# Side-chain swaps in a minibinder for a CheY-like protein

The target is a CheY-like chemotaxis protein from Rufibacter, possibly a single domain of it.

Target sequence: MRKLESILLVDDDPTSLFIAKNIVKRHQVAERIFAAHSGVEAIQLLRSACGKGQDSIICPTLVMVDVRMPDMDGFQFVEAMRALTAPIVPVVAMLSSHDYDRDKKKAKHLGIEAFLQKPLTGESFREFLLSAGLTSGIK

Starting binder: SGRDDAIVAAALRNDDILMVSLVAAFKAGNKRLLDKLTDATEKNGTPENKQIAKDLLKIFAKLEAKRQ

The two are predicted to dock like this:
């Protein structure tokens, strides 16, 4: 499999974002890694990267998003992202550290099958890539 | 403690453990563990260990400054 064009990481916690960015970078699975510190910032990035007439090369093919964020939470973000990027939506993985089982059930109900516990690790990231069929660049 | 020493040893062998341990120590206010991790990384860390610790300490400093 080829490298992903780009990955978008969305998390309001700078330490969690640092961890995720380093793990993703180390696995060399994407040409570009974008980071957003809120759902609103992430939507602005997606609107610029994936909008009509935009260069689809930079539009993220994978989005990893924290469940708990102020103002626009991860679930609200996923719904907005799907509306913005339809009919071709990024693969979505959600990250959670609170109410894991409850959030996992909600994610499943919304058709979000990739649900990971924080903190992200090299092991959990590799496991996700394999399950999603995104195996290129796995070390 | 012996637990802290085991964490430090694992962190020097595994960048993921180093990142997670530094962040956890910082968030818990566990200065003893934070100091042990940073000291061990400075003395015995790989270049990658040292870069991770340096970058995280910058983030911690910014977060501490915002709290004041």
């Amino acid at each position: 499999m080829r490298k992903l064009e780009s990955i978008l990481l969305v998390d309001d916690d700078p330490t969690s974002l640092f961890i995720a960015k380093n793990i993703v970078k180390r696995h060399q699975v994407a040409e570009r890694i974008f980071a957003a510190h809120s759902g609103v910032e992430a939507i602005q990035l997606l609107r610029s990267a994936c909008g009509k007439g935009q260069d689809s090369i930079i539009c993220p093919t994978l989005v990893m998003v924290d469940v708990r964020m102020p103002d626009m939470d991860g679930f609200q973000f996923v719904e907005a992202m799907r509306a913005l990027t339809a009919p071709i939506v990024p693969v979505v993985a959600m990250l959670s550290s609170h109410d894991y089982d409850r959030d996992k059930k909600k994610a499943k109900h919304l058709g979000i099958e990739a649900f990971l516990q924080k903190p992200l690790t090299g092991e959990s990231f590799r496991e996700f890539l394999l399950s999603a069929g995104l195996t290129s660049g796995i070390k | 403690s012996g637990r802290d020493d085991a964490i430090v040893a694992a962190a020097l062998r595994n960048d993921d453990i180093l990142m997670v341990s530094l962040v956890a120590a910082f968030k818990a206010g566990n200065k003893r563990l934070l100091d042990k991790l940073t000291d061990a990384t400075e003395k015995n860390g790989t270049p990658e260990n040292k870069q991770i610790a340096k970058d995280l300490l910058k983030i911690f400093a910014k977060l501490e400054a915002k709290r004041q």

All structures and binding effects described here are predicted by computer, and none is a laboratory measurement.

1. The first variant is V23I, in the binder's second helix, where V23 rests against target T15 and I19. Modelling this swap suggests poorer binding, so the starting design remains the template, the best design so far and the base for the next swap. No reliable bound arrangement emerges. Isoleucine is only one carbon larger than valine, so the space here may already be full.

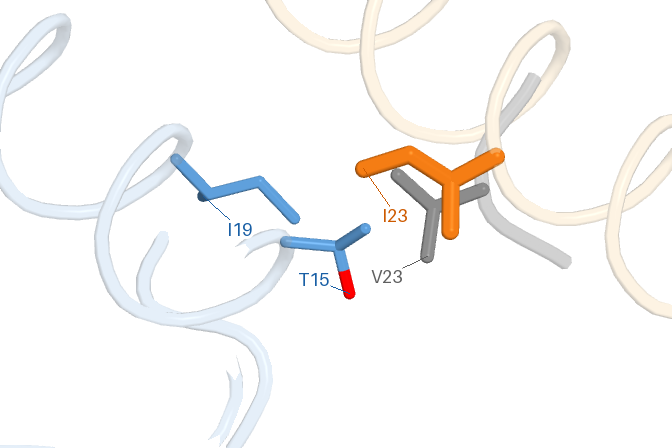
V23I beside target T15 and I19, with the old side chain in gray, the new one in orange and target residues in blue. The close-ups each come from a single predicted structure, whose polar contacts are dashed; some don't hold up in repeat predictions, and the text doesn't count them.

2. V20T changes a helix 2 valine that touches P119 in a target loop. Predicted binding goes up sharply, and this variant becomes the template. T20 keeps the P119 contact, and binder I59 now reaches target P14. Threonine has nearly valine's shape with a hydroxyl in place of one methyl, which may suit a partly exposed spot, though the contacts don't fully explain so large a gain.

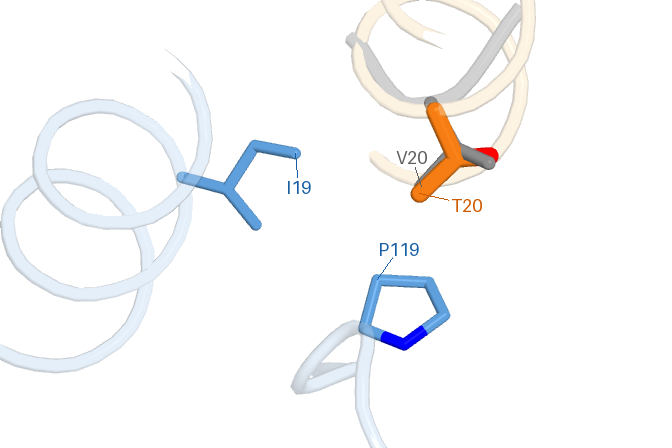
V20T with target I19 and P119.

3. Over in helix 4, L56P replaces a leucine that leans on the target's F18. With this swap included, the binder is expected to fall far short of the template, and the model cannot place it with confidence. Proline lacks the backbone NH that a helix uses for hydrogen bonding, so it probably distorts helix 4 while also giving up leucine's reach.

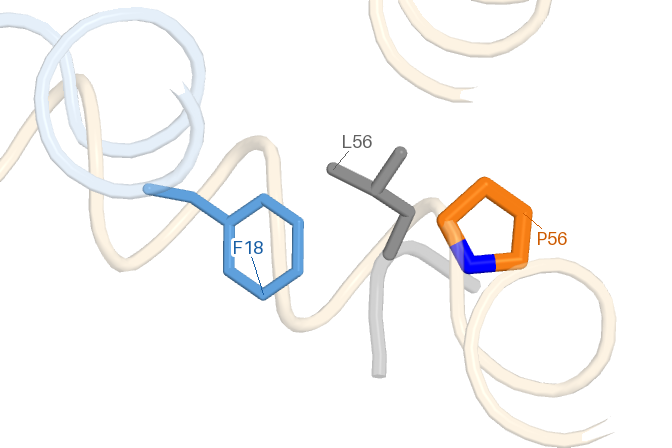
L56P overlaid on the earlier design's pose, with target F18.

4. L63F lies two turns along the same helix, where L63 meets target P14. It would seem from the prediction that this swap leaves affinity much lower, with no dependable binding position. Aromatic rings often sit well against proline, but this one may be too broad and rigid for the space that leucine fills.

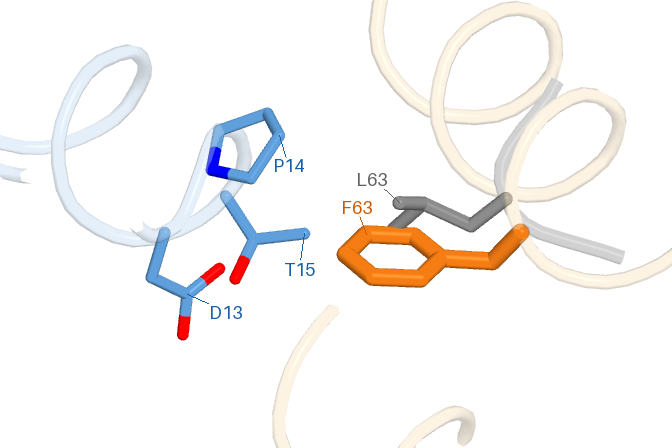
L63F with target D13, P14 and T15.

5. L34R changes a leucine in helix 3 that has no lasting contact with the target. The calculation suggests better binding, and the swap joins T20 in the template. R34 doesn't engage the target either, but binder I52 picks up a contact with target F18. The benefit is presumably indirect, perhaps a small shift in how the binder's helices settle together.

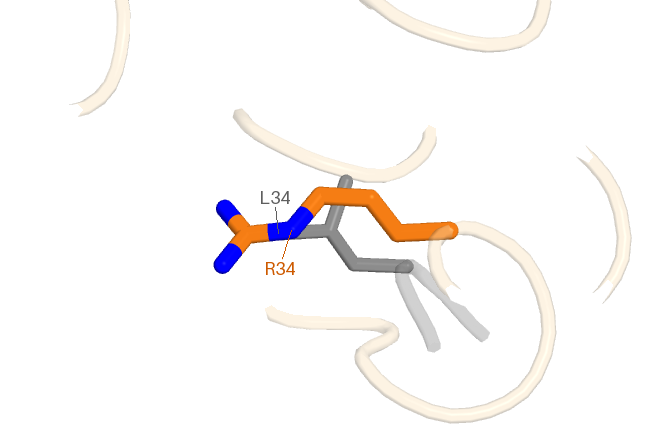
L34R, with no target residue close enough to be drawn.

6. M19Y alters a well-connected helix 2 residue: the binder's M19 nestles among target F18, I19, N22 and I23. Predicted binding drops steeply, and the variant finds no convincing seat on the target. Methionine is slender and flexible enough to bend between these neighbors, which a stiff tyrosine ring probably cannot do.

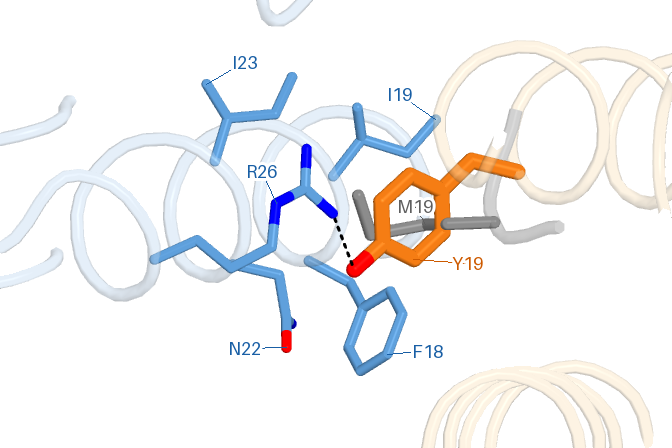
M19Y with target F18, I19, N22, I23 and R26.

7. M19F puts a ring without a hydroxyl in place of the same methionine and its four contacts. This binder is predicted to trail the template badly, and its placement is again uncertain. Since both aromatic swaps fare poorly, the ring's bulk and shape are a likelier cause than tyrosine's polar tip.

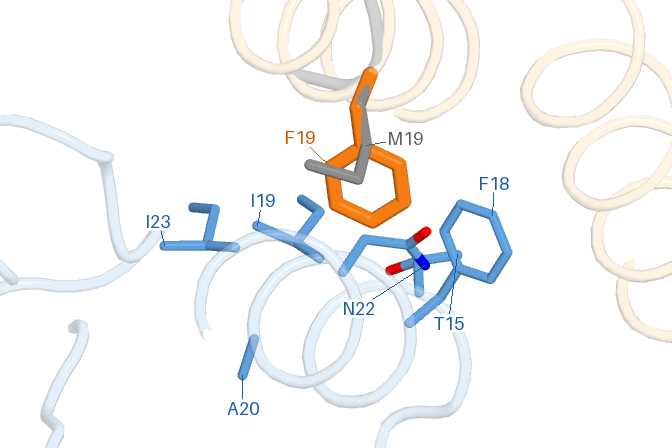
M19F overlaid on the earlier design's pose, with target residues including F18, I19, N22 and I23.

8. S21A removes the hydroxyl from a helix 2 serine that makes no regular contact with the target. Computed affinity seems to stay about where it was, so the template keeps S21. The alanine also stays clear of the target. Binder M19 loses touch with target I23, which suggests that this particular contact can lapse at little cost.

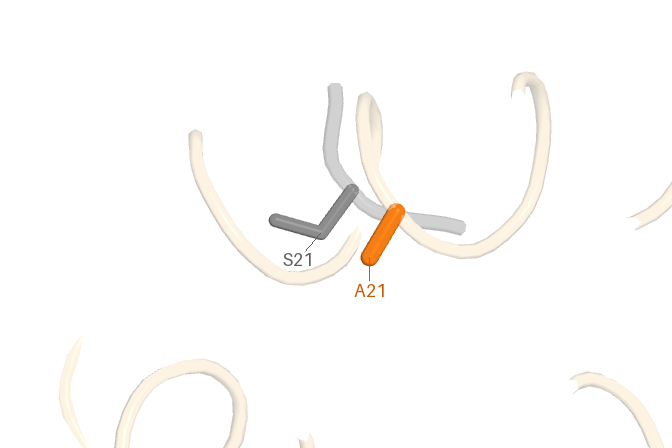
S21A, with no target residue near enough to show.

9. D15F replaces a helix 2 aspartate that lies against the target's R26 and forms a salt bridge with it. Modelling points to much poorer binding and yields no trustworthy complex. Phenylalanine cannot pair with arginine's charge as a carboxylate does, and it adds a large greasy group at a polar spot. Either change could be responsible.

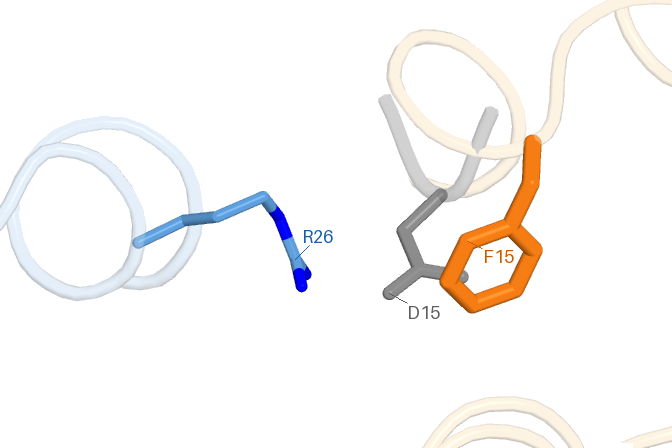
D15F overlaid on the earlier design's pose, with target R26.

10. K27Y changes the helix 2 lysine that forms a salt bridge with D13 in a target loop. Predicted binding goes down a long way. Y27 does hydrogen-bond to D13 and touch target T15, but binder D15 loses its bridge to target R26, and binder M19 slips off target I23. The new contacts apparently cannot make up for losing a charge pair at each end of the helix's binding face.

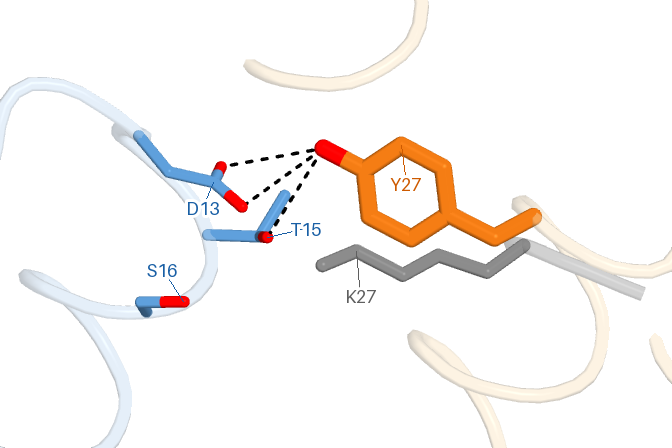
K27Y with target D13, T15 and S16.

11. L56I exchanges the leucine beside target F18 for its isomer. A binder carrying this swap is expected to underperform the template by a wide margin. Yet I56 still touches F18, and binder K27 gains a hydrogen bond to target T15, so the contacts don't explain the loss. Isoleucine branches closer to the backbone, which might spoil the fit within the binder or against the ring.

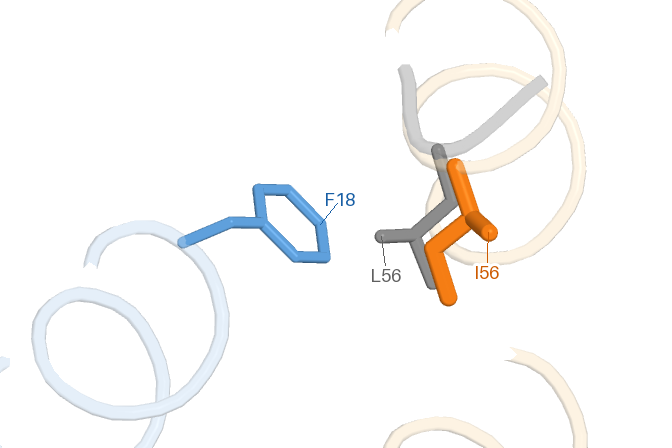
L56I with target F18.

12. L56S puts a small polar residue in place of that leucine and its F18 contact. The prediction leaves affinity far lower, with no settled position on the target. Serine probably leaves a gap where leucine offers a hydrophobic surface, and it is also a weaker helix former.

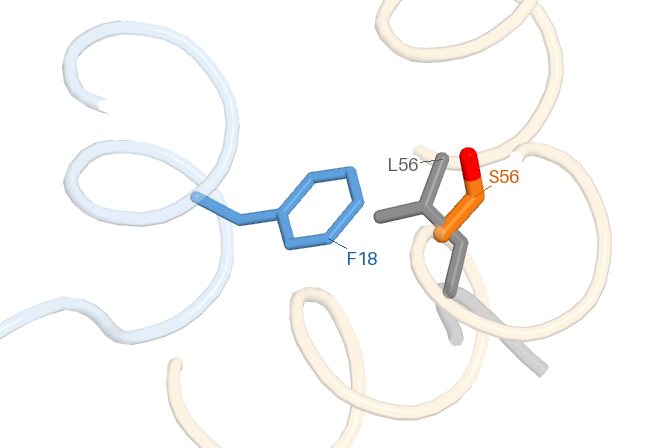
L56S overlaid on the earlier design's pose, with target F18.

13. I52L sits one turn earlier in helix 4, where I52 also touches target F18. The model suggests essentially unchanged binding, and the template keeps I52. The leucine holds on to F18, while binder M19 lets go of target I23. This position appears less particular about branching than position 56, even though both meet the same ring.

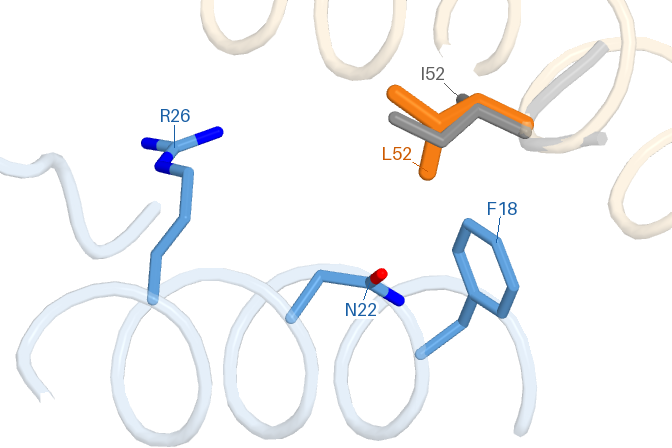
I52L with target F18, N22 and R26.

14. L56M tries a flexible, unbranched hydrophobic chain in place of the leucine against target F18. Computed binding falls heavily, and the model cannot say reliably where the binder sits. With proline, isoleucine, serine and methionine all faring badly, hydrophobicity alone is evidently not enough. The position seems to need leucine's particular shape.

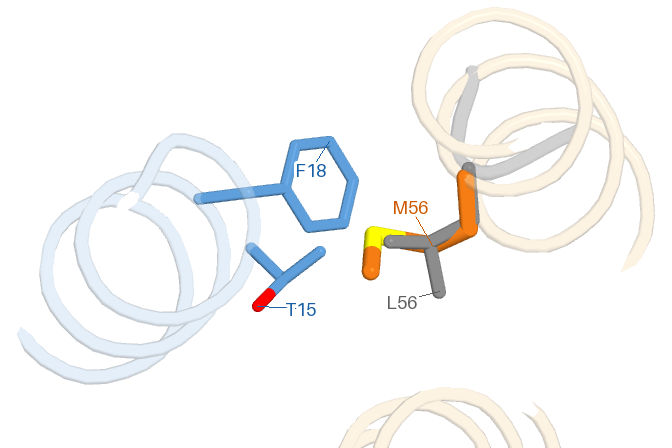
L56M overlaid on the earlier design's pose, with target T15 and F18.

15. E48D shortens a helix 4 glutamate that forms a salt bridge with target R26. With this swap, the binder is predicted to track the template closely, and E48 stays. The aspartate no longer holds a contact with the target, presumably because it is too short. That bridge therefore seems to contribute little, perhaps because other acidic binder residues lie near R26.

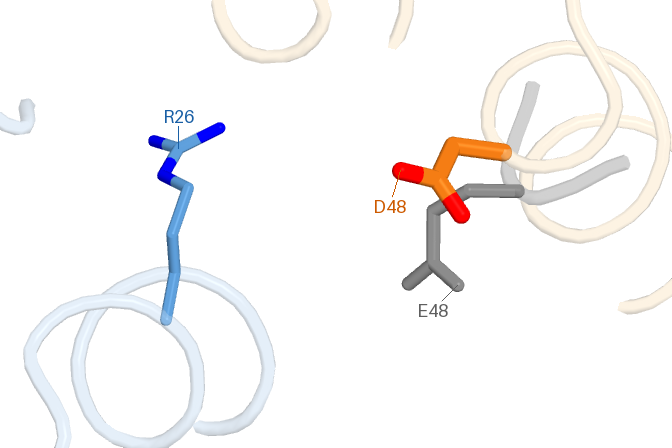
E48D with target R26.

16. D16E lengthens a helix 2 aspartate that also pairs with target R26. The swap appears to leave predicted affinity higher, and it enters the template. E16 gives up the salt bridge, lies against target I23 and T121, and hydrogen-bonds to the backbone of target G122, a bond that D16 made in the starting design. The extra methylene likely lets it reach that backbone while adding some close packing.

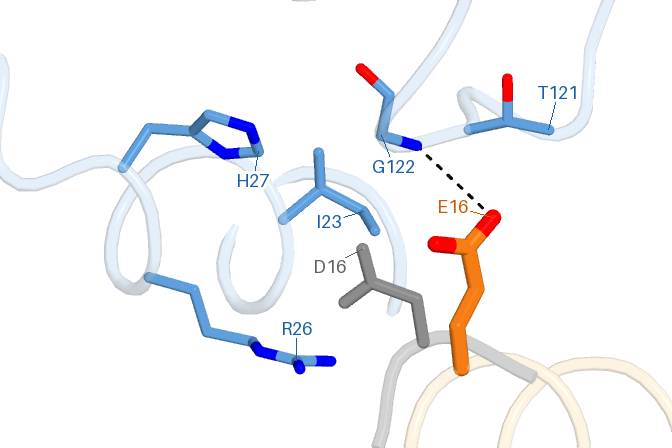
D16E with target I23, R26, H27, T121 and G122.

17. E16K reverses the charge of the new glutamate, which touches target I23 and T121 and bonds to G122. Modelling suggests far poorer binding, with no credible docked arrangement. Lysine cannot accept a hydrogen bond from the backbone, and its positive charge may be repelled by target R26. Length alone does not seem to be what this position needs.

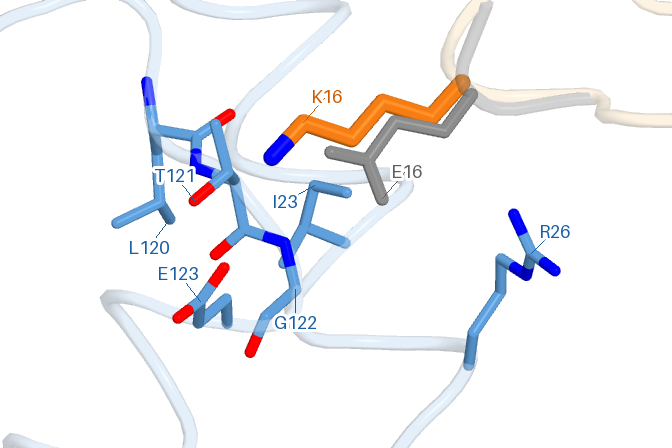
E16K overlaid on the earlier design's pose, with target residues including I23, R26, T121 and G122.

18. K27V replaces the lysine paired with target D13 by a short hydrophobic residue. Predicted binding goes down, and the template keeps K27. Valine makes no lasting contact with the target. Taken with the tyrosine result, this suggests that the position is best served by a long, positively charged side chain that can reach D13.

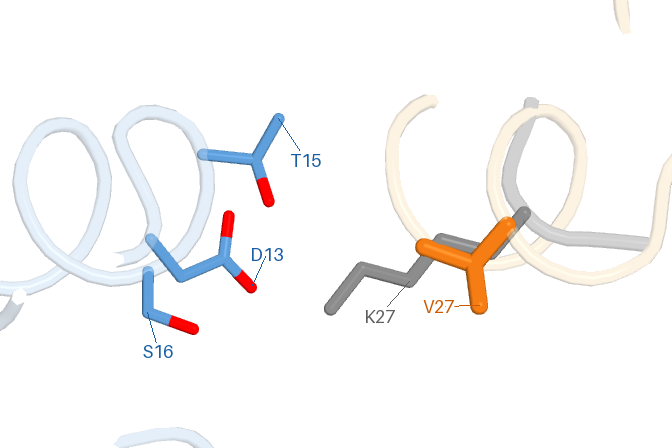
K27V with target D13, T15 and S16.

The best design overall carries V20T, L34R and D16E. It is predicted to bind far better than the starting design, and its interface is modelled with confidence.

Final binder: SGRDDAIVAAALRNDEILMTSLVAAFKAGNKRLRDKLTDATEKNGTPENKQIAKDLLKIFAKLEAKRQ

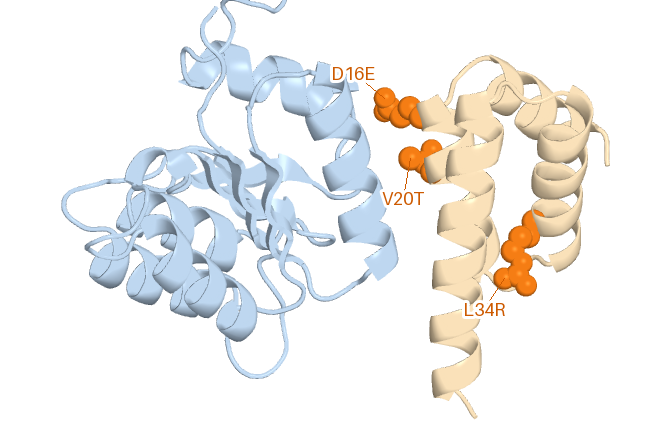
The whole final complex, with the target in pale blue, the binder in pale orange and the side chains that differ from the start as orange spheres.

The predictions favor a closely fitted, mostly hydrophobic center built from binder helices 2 and 4. Flexible M19 lies among target F18, I19, N22 and I23, and small V23 meets target T15 and I19. Leucine is preferred at binder position 56 against F18 and at 63 against P14. Binder D55, I59 and F60 complete the cover over target P14, T15 and F18, though none of them was varied.

Around that center, the predictions favor polar side chains on the binder: threonine at 20 against target I19 and P119, glutamate at 16 reaching the G122 backbone, and lysine at 27 pairing with D13. Aspartate is preferred to phenylalanine at 15, although its bridge to target R26 is not among the final contacts. Arginine at 34 appears to help from outside the interface, while positions 21, 48 and 52 tolerate the conservative swaps tried.

The changes to avoid, going by these predictions, are aromatic rings at binder positions 15, 19, 27 and 63, extra bulk at 23, a positive charge at 16, loss of the charge at 27, and replacing L56, even with a close relative.